Engineer: The target is GDSL-like Lipase/Acylhydrolase from Peptoniphilus ivorii, possibly a single domain of it, and the binder is a 63-residue miniprotein.
Target sequence: MANIIALGDSYVAGYGVAPSECWVSLLESKLERPIINSGANGAWITEIANNLPEIAPGEIVLALGGCNDLLGGASVETLQRAVAAIRRYVESRRARFLYIVPPVPVIVNEEPFVGISLLDSLREKAIEWDHIAQGLHLEAVLEGSDDLFFDGIHLVPEGHERIADAVYAGGRDRKFW
Starting binder sequence: GVRLFPDFFKDGSLLIKVYNTDSGAALEKIYDIDDPDFMDNILSDIEDEEMRKKVAKFLELWD

Backbone model:
């Protein structure tokens, strides 16, 4: 079987949950197949687009990122171009690609990951991105459930479970597995 | 190593921020992507070879 590769940031690395609770690990269990987890805390989708790994024909690439770029002030136009570059590269290697659109952050009163004004600004940009991005939309998957976020950005284990279920279903719909 | 942070704007502006932490070289400049020479303009502003390679690859991949 061809490899499955997960590219992305803290959502893919599993920040805030045990390794077995990360959606990538949960998806591995559902598929009974290994996934190469290349998630890195703080990673930017624009940097991922400029440092893509070798991709072999028939491989499956799942990418979840862009939140850090938006936090750092990148425009949604830049994200659109970055995701398009990743898709074009992966497909030119005769591999399959699914972009997973990050969830819209929520405003929390206790221990937000970043200051409230920055979190609010990030939320507004994330809404704009969710409206134009093409892929599997985690905002729709999480159904706006604020209690799935522990610091306004990152997800509790139930959030990861919902992502794993949605990615599993999305891959079946696309004939990835 | 070289880090590159491009940013595209609705008005056709492209911000290039690129840094080489090994040499200390840096460029942070705005270009007009509607200028037919914009790629040459970007690359001609970069003297650091590793920065130029990274930016050239970006311009090719994101086209």
């Amino acid at each position: 079987m061809a490899n499955i590769i997960a590219l992305g940031d803290s959502y893919v690395a599993g920040y805030g949950v045990a390794p077995s609770e990360c959606w990538v690990s949960l998806l591995e269990s559902k598929l009974e197949r290994p996934i190469i987890n290349s998630g890195a805390n703080g990673a930017w989708i624009t940097e991922i687009a400029n440092n893509l790994p070798e991709i072999a024909p028939g491989e499956i690439v799942l990418a979840l990122g862009g939140c850090n770029d938006l936090l750092g002030g990148a425009s949604v136009e830049t994200l659109q171009r970055a995701v398009a570059a990743i898709r074009r590269y992966v497909e030119s290697r005769r591999a399959r690609f699914l972009y997973i659109v990050p969830p819209v952050p929520v405003i929390v009163n206790e221990e937000p990951f970043v200051g409230i004004s920055l979190l609010d600004s990030l939320r507004e940009k994330a809404i704009e991105w969710d409206h134009i991005a093409q892929g599997l939309h985690l905002e729709a998957v999480l159904e706006g459930s604020d209690d799935l976020f522990f610091d306004g950005i990152h997800l509790v284990p139930e959030g990861h479970e919902r992502i794993a279920d949605a990615v599993y279903a999305g891959g079946r719909d696309r004939k990835f597995w | 190593g070289v880090r590159l942070f491009p940013d595209f704007f609705k008005d056709g502006s492209l911000l290039i921020k690129v840094y080489n932490t090994d040499s200390g070289a840096a460029l942070e400049k705005i270009y007009d992507i509607d200028d037919p020479d914009f790629m040459d303009n970007i690359l001609s502003d970069i003297e650091d070879e590793e920065m130029r390679k990274k930016v050239a690859k970006f311009l090719e991949l994101w086209d």

Analyst: The structures and the binding effects here are both computed, not measured, so an experiment could disagree with them.

Engineer: The first substitution is K57W, on the binder's helix 2. Up, down, or flat: how is it predicted to affect binding?

Analyst: Up, by the model's prediction, so K57W is carried forward and becomes the working design. In the start, binder K57 only grazes target N50. W57 instead lies against Y89, on a target helix. My inference is that a broad aromatic side chain suits a tyrosine better than a flexible, charged lysine does. Nearby, binder K10 gains a salt bridge with target E77, K54 a hydrogen bond to the backbone of N50, and L61 a contact with A85.

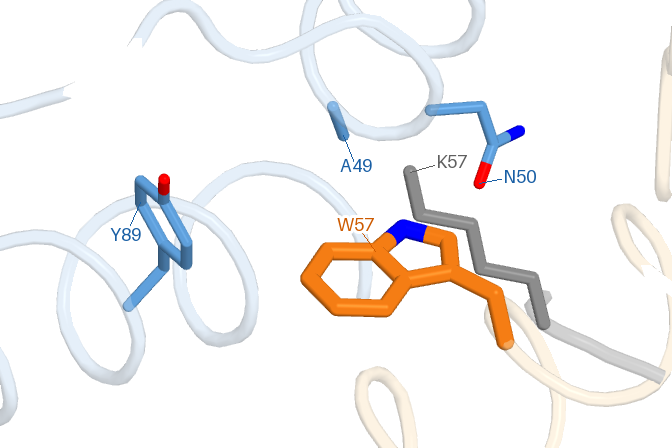
K57W on the binder, drawn with target residues A49, N50 and Y89; the old side chain is gray, the new one orange and the target blue. Here and below, any dashes link polar atoms that lie close in one sampled model; some don't hold up in repeat predictions, and the text doesn't count them.

Engineer: Next is W62I, near the end of helix 2. Is the mutant predicted to be better or worse than the working design?

Analyst: Worse, and by a large margin, in the predictions. The working design keeps W62. That tryptophan touches two helical stretches of the target, T46, A49 and N50 on one and T78, R81, A82 and A85 on the other, and it hydrogen-bonds to N50. For I62 the model settles on no reliable placement, so there are no new contacts to read. The likely reason is size: isoleucine is much smaller than tryptophan, and it cannot make a side-chain hydrogen bond.

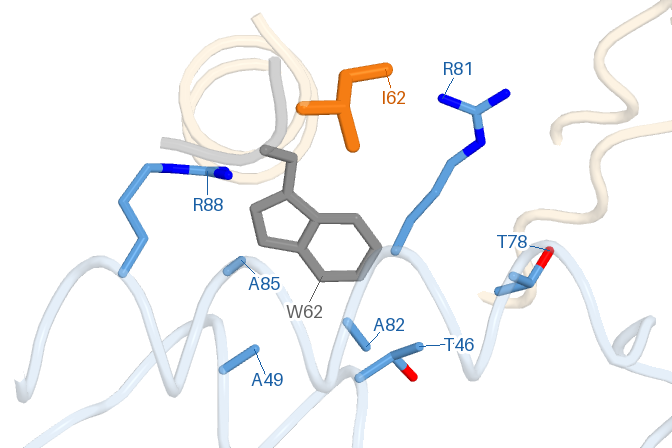
W62I on the binder, with target residues T46, A49, T78, R81, A82, A85 and R88.

Engineer: One position back on the same helix, L61I. Is this mutant predicted to bind less well than the working design?

Analyst: No, comparable binding is predicted, and the working design stays as it is. L61 rests on target A85 and Y89, while its backbone hydrogen-bonds to R88. I61 keeps the backbone bond, but its side chain no longer shows clear packing on A85 or Y89. The level prediction suggests that either of these similar-sized, nonpolar side chains is acceptable here.

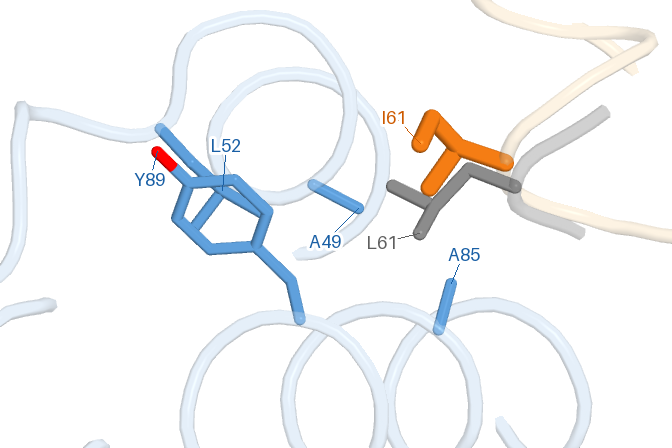
L61I on the binder, with target residues A49, L52, A85 and Y89.

Engineer: Now a loop position, I33E. Up, down, or flat?

Analyst: Up, as predicted, and E33 joins W57 in the working design. I33 has only a glancing contact with target R81. E33 forms a salt bridge with that arginine. The inference is simple charge matching: a negative side chain suits a positive neighbor better than a greasy one does.

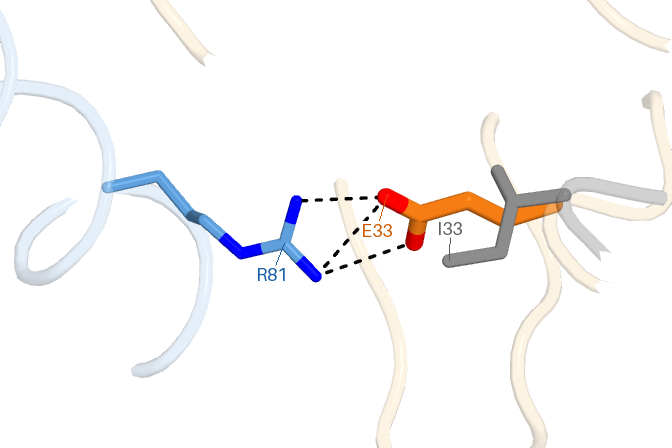
I33E on the binder, with target residue R81.

Engineer: The next mutant has two substitutions, F8W on strand 1 and W57F on helix 2. Better or worse than the working design?

Analyst: Far worse, according to the model, so F8 and W57 both stay. W8 keeps every contact listed for F8: backbone hydrogen bonds to S75 and T78, and packing on T78 and R81. At the other site, W57 packs on N50, whereas F57 merely brushes A49 and N50. That visible loss looks too small for so large a predicted drop, and with two substitutions made together, the blame cannot be assigned to either.

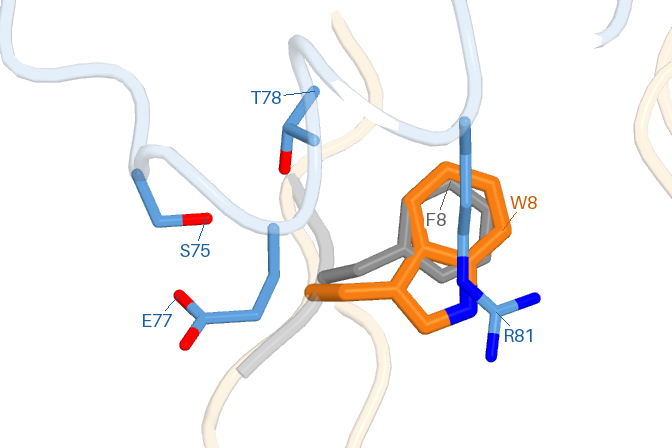
F8W on the binder, with target residues S75, E77, T78 and R81.

Engineer: D63F changes the binder's last residue. Is it predicted to bind less well than the working design?

Analyst: No, better binding is predicted, and F63 is carried forward. The contacts don't explain why. D63 lightly touches target R88, and F63 lightly touches R81 and R88. On charge alone, an aspartate near two arginines would seem reasonable, so this gain is best taken as a prediction without a clear cause.

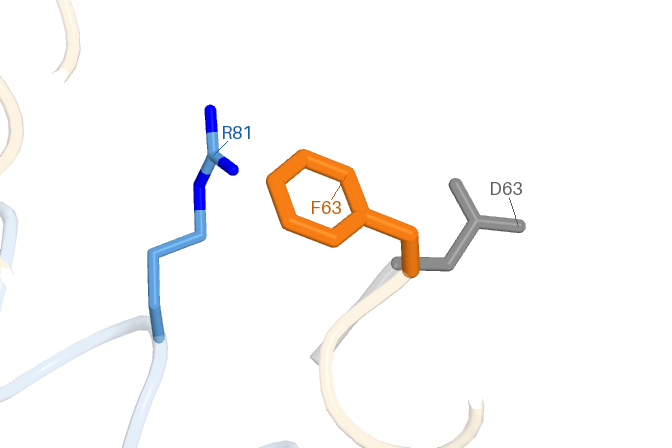
D63F on the binder, with target residue R81.

Engineer: Back to strand 1 for F5I. Up, down, or flat?

Analyst: Down, the model predicts, so the working design keeps F5. That phenylalanine packs on target W44, in a loop, and on E47, in a helix. I5 still reaches both, but only faintly. Isoleucine is nonpolar too, so the likely loss is the flat aromatic face that F5 offers to W44.

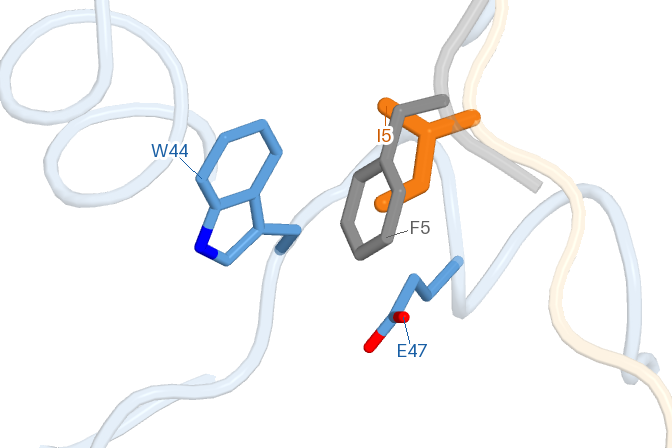
F5I on the binder, with target residues W44 and E47.

Engineer: W62I comes up again, this time on a working design that also carries E33 and F63. Better or worse?

Analyst: Far worse again, in the predictions, and W62 stays. This time I62 does have a readable placement. It packs on R81 and its backbone hydrogen-bonds to R88, but the contacts with T46, A49, N50, A82 and A85 are gone, as is the side-chain hydrogen bond to N50. K54 also loses its bond to the N50 backbone. P6 picks up T46 and L61 picks up A49, which evidently doesn't compensate. The inference is the same as before: isoleucine is too small to fill the space tryptophan occupies.

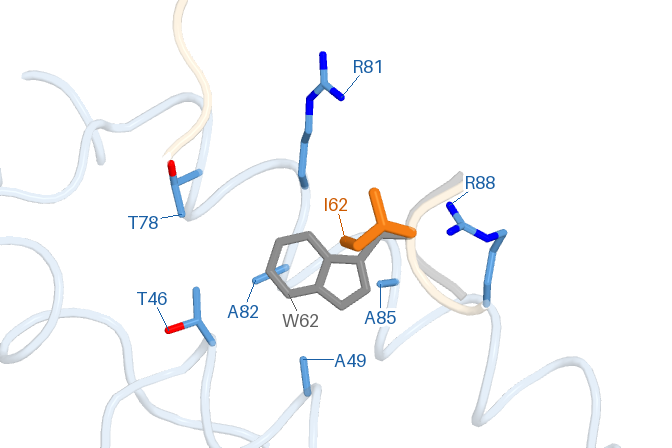
W62I on the later working design, with target residues T46, A49, T78, R81, A82, A85 and R88.

Engineer: F5V, at the strand position we looked at earlier. Is this mutant predicted to bind less well than the working design?

Analyst: Yes, the predicted binding is much weaker, so F5 remains. F5 packs on W44 and E47, while V5 only grazes W44 and loses E47 altogether. The salt bridge between binder K10 and target E77 disappears as well. Valine is smaller than isoleucine and also lacks a ring, which fits a bigger predicted loss than F5I gave.

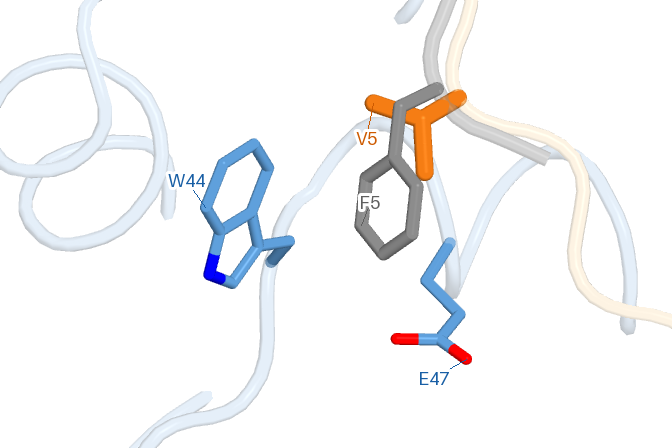
F5V on the binder, with target residues W44 and E47.

Engineer: L61G on helix 2. Up, down, or flat?

Analyst: Down, and steeply, by prediction; L61 is kept. The backbone hydrogen bond to R88 survives, but the packing on A85 and Y89 is lost. I61 also lost that packing, yet was predicted level with leucine, so the listed contacts can't be the whole story. A plausible difference is that isoleucine still supplies nonpolar bulk, and glycine supplies none.

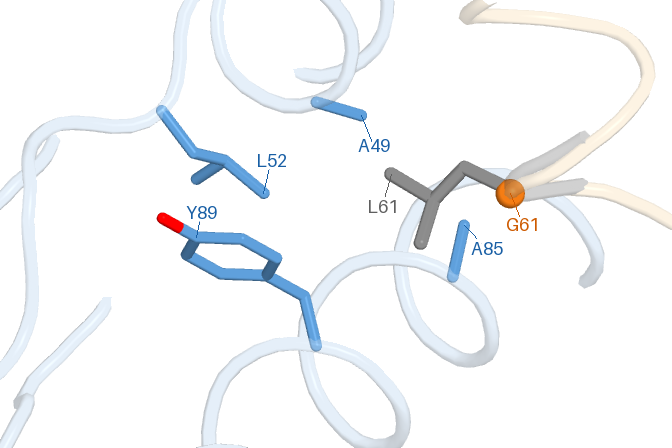
L61G on the binder, with target residues A49, L52, A85 and Y89.

Engineer: Another pair: L4V on strand 1 and K54R on helix 2. Better or worse than the working design?

Analyst: Far worse, the model says, and neither substitution is kept. L4 lies lightly against E47 and N50; V4 gains a backbone hydrogen bond to N50. K54 hydrogen-bonds to both N51 and the backbone of N50, and R54 keeps only the bond to N51. Arginine carries the same positive charge, so charge alone doesn't account for the drop. The lost bond may contribute, but the pair was tested together, and its effects can't be separated.

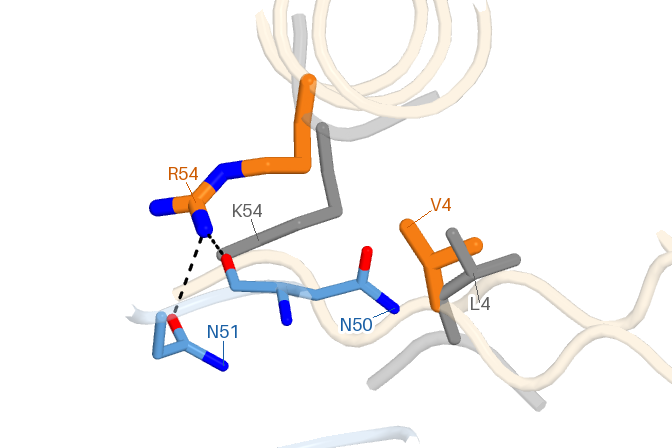
K54R and L4V on the binder, with target residues N50 and N51.

Engineer: W57K puts the starting lysine back on helix 2. Is it predicted to bind less well than the working design?

Analyst: No, about equal binding is predicted, so the working design is unchanged. That is surprising from the contacts. W57 packs on N50 and Y89, while K57 holds no lasting contact with the target. K54 also loses its bond to the N50 backbone, and L61 its packing on A85 and Y89. The contacts don't explain the level result. It does suggest that the predicted benefit of tryptophan here depends on the rest of the design.

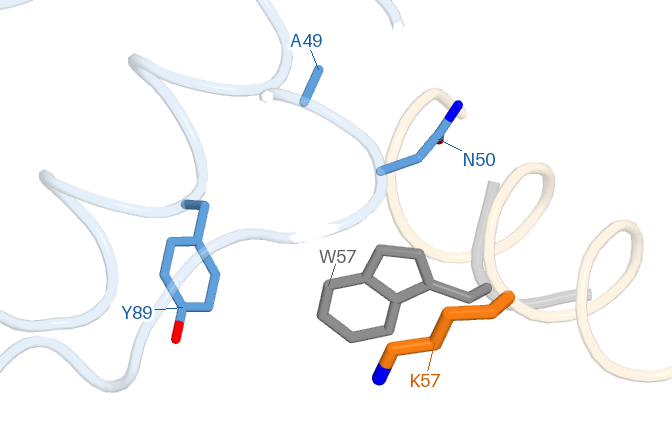
W57K on the binder, with target residues A49, N50 and Y89.

Engineer: F5A, on strand 1. Up, down, or flat?

Analyst: Down by a large margin, as modelled, and F5 stays. A5 has no lasting contact with the target, so the packing on W44 and E47 is gone. Alanine's single methyl group is probably too small to cover that surface. Isoleucine, valine and alanine have now all been predicted to lose ground to phenylalanine here.

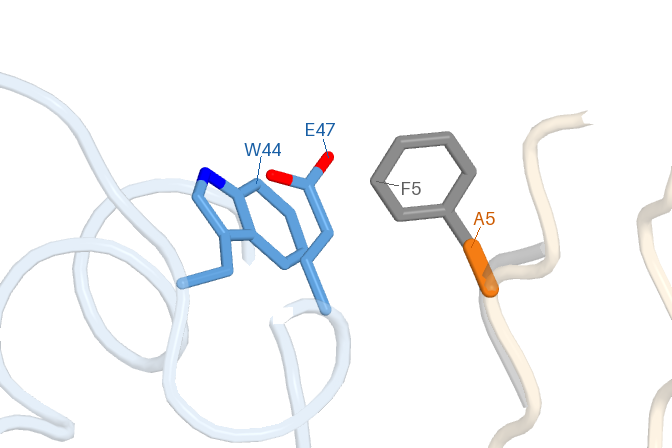
F5A on the binder, with target residues W44 and E47.

Engineer: F8I, further along the same strand. Better or worse than the working design?

Analyst: Far worse, in the predictions, so F8 is retained. I8 keeps the backbone hydrogen bonds to S75 and T78 and still packs on R81, but it loses the packing on E77 and T78. W62 gains a contact with T78, without rescuing the mutant. The inference is that the backbone bonds are not enough by themselves, and that the larger aromatic side chain matters too.

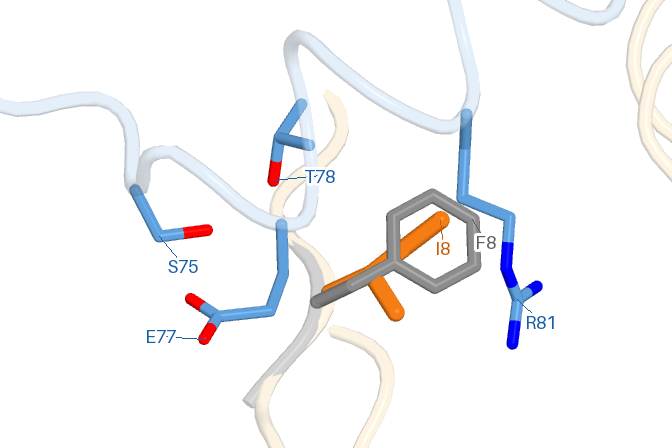
F8I on the binder, with target residues S75, E77, T78 and R81.

Engineer: Two substitutions together on helix 2: L59F and L61I. Is this mutant predicted to bind less well than the working design?

Analyst: No, better binding is predicted, and both changes enter the working design. Neither L59 nor F59 has a lasting contact with the target. I61 keeps all that L61 had: packing on A85 and Y89, and the backbone hydrogen bond to R88. Elsewhere, the backbone of L4 gains a hydrogen bond to N50. L61I alone was predicted level on an earlier design, but L59F was never tried alone, so the gain belongs to the pair. The contacts offer no firm reason for it.

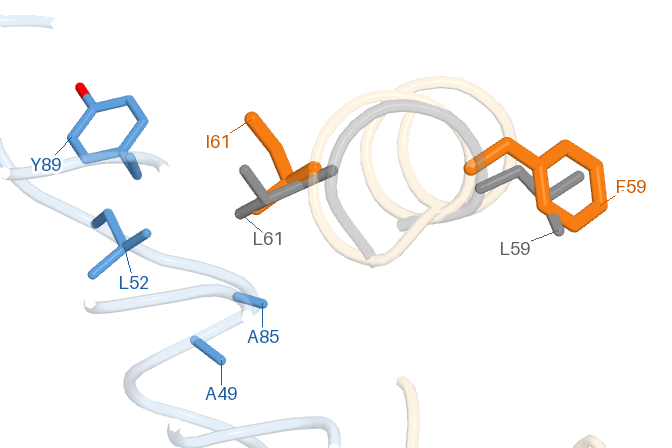
L61I and L59F on the binder, with target residues A49, L52, A85 and Y89.

Engineer: F58H, also on helix 2. Up, down, or flat?

Analyst: Down, sharply, by the model's estimate, and F58 is kept. F58 makes only slight contact with target N50, and H58 has no placement the model trusts. So small a contact can't account for the size of the drop. Histidine is more polar than phenylalanine, which may suit this spot poorly, but that is only an inference.

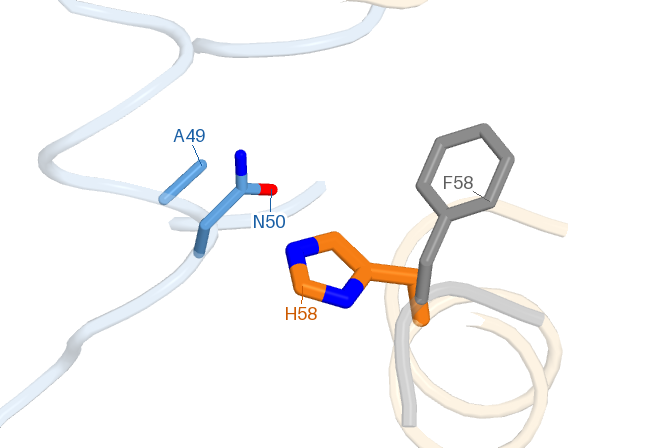
F58H on the binder, with target residues A49 and N50.

Engineer: P6H, on strand 1. Better or worse than the working design?

Analyst: Far worse, as predicted, so P6 stays. It lightly touches N50 and T78, and H6 has no dependable placement. Again, the contacts are too slight to explain the result. Histidine is bulkier and more polar than proline, and either property could be at fault.

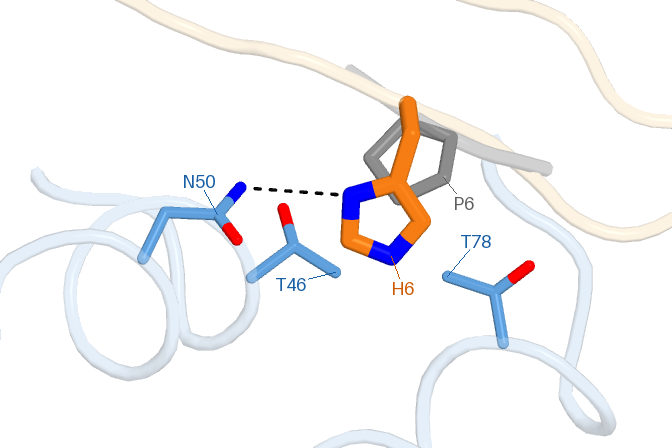
P6H on the binder, with target residues T46, N50 and T78.

Engineer: Which design is best overall, then?

Analyst: The one carrying K57W, I33E, D63F, L59F and L61I, predicted to bind far better than the start, with a confidently modelled interface.
Final binder sequence: GVRLFPDFFKDGSLLIKVYNTDSGAALEKIYDEDDPDFMDNILSDIEDEEMRKKVAWFFEIWF

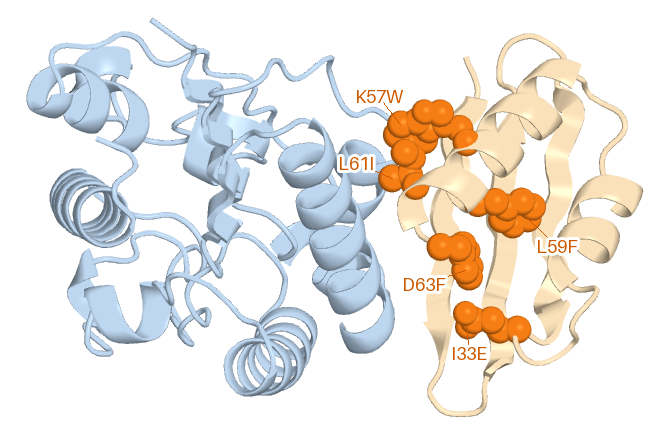
The whole final complex, with the target pale blue, the binder pale orange, and the side chains that differ from the start as orange spheres.

Engineer: What does this target want from a binder?

Analyst: Above all, the predictions favor large aromatic side chains at three binder positions. W62 reaches both helical stretches of the target and bonds to N50, and isoleucine was predicted far worse there twice. F5 covers W44 and E47, and the smaller, ringless replacements are all predicted to lose. F8 lies by T78 and R81, where isoleucine is predicted to fall well short; tryptophan was tried only alongside W57F, so it remains unresolved.

Engineer: And the positions around them?

Analyst: The predictions favor a nonpolar side chain at position 61, leucine or isoleucine, near A85 and Y89, and glycine should be avoided. At 33, a negative charge suits R81. At 54, lysine is the safer choice, since it reaches N51 and the N50 backbone, though arginine was tested only together with L4V. P6 and F58 are best left alone, at least not changed to histidine, even though their contacts are slight.

Engineer: Which lessons are weaker?

Analyst: Tryptophan at 57 improved the start in the predictions, yet lysine was predicted to do equally well later, so that preference depends on context. Phenylalanine at 63 is favored without a clear reason, and phenylalanine at 59 only in company with I61. R3 with E47, D7 with S75 and T78, and K10 with E77 make sensible polar or charged pairings in the final model, but none of those binder residues was varied. Keeping them is a reasonable default, not a tested rule.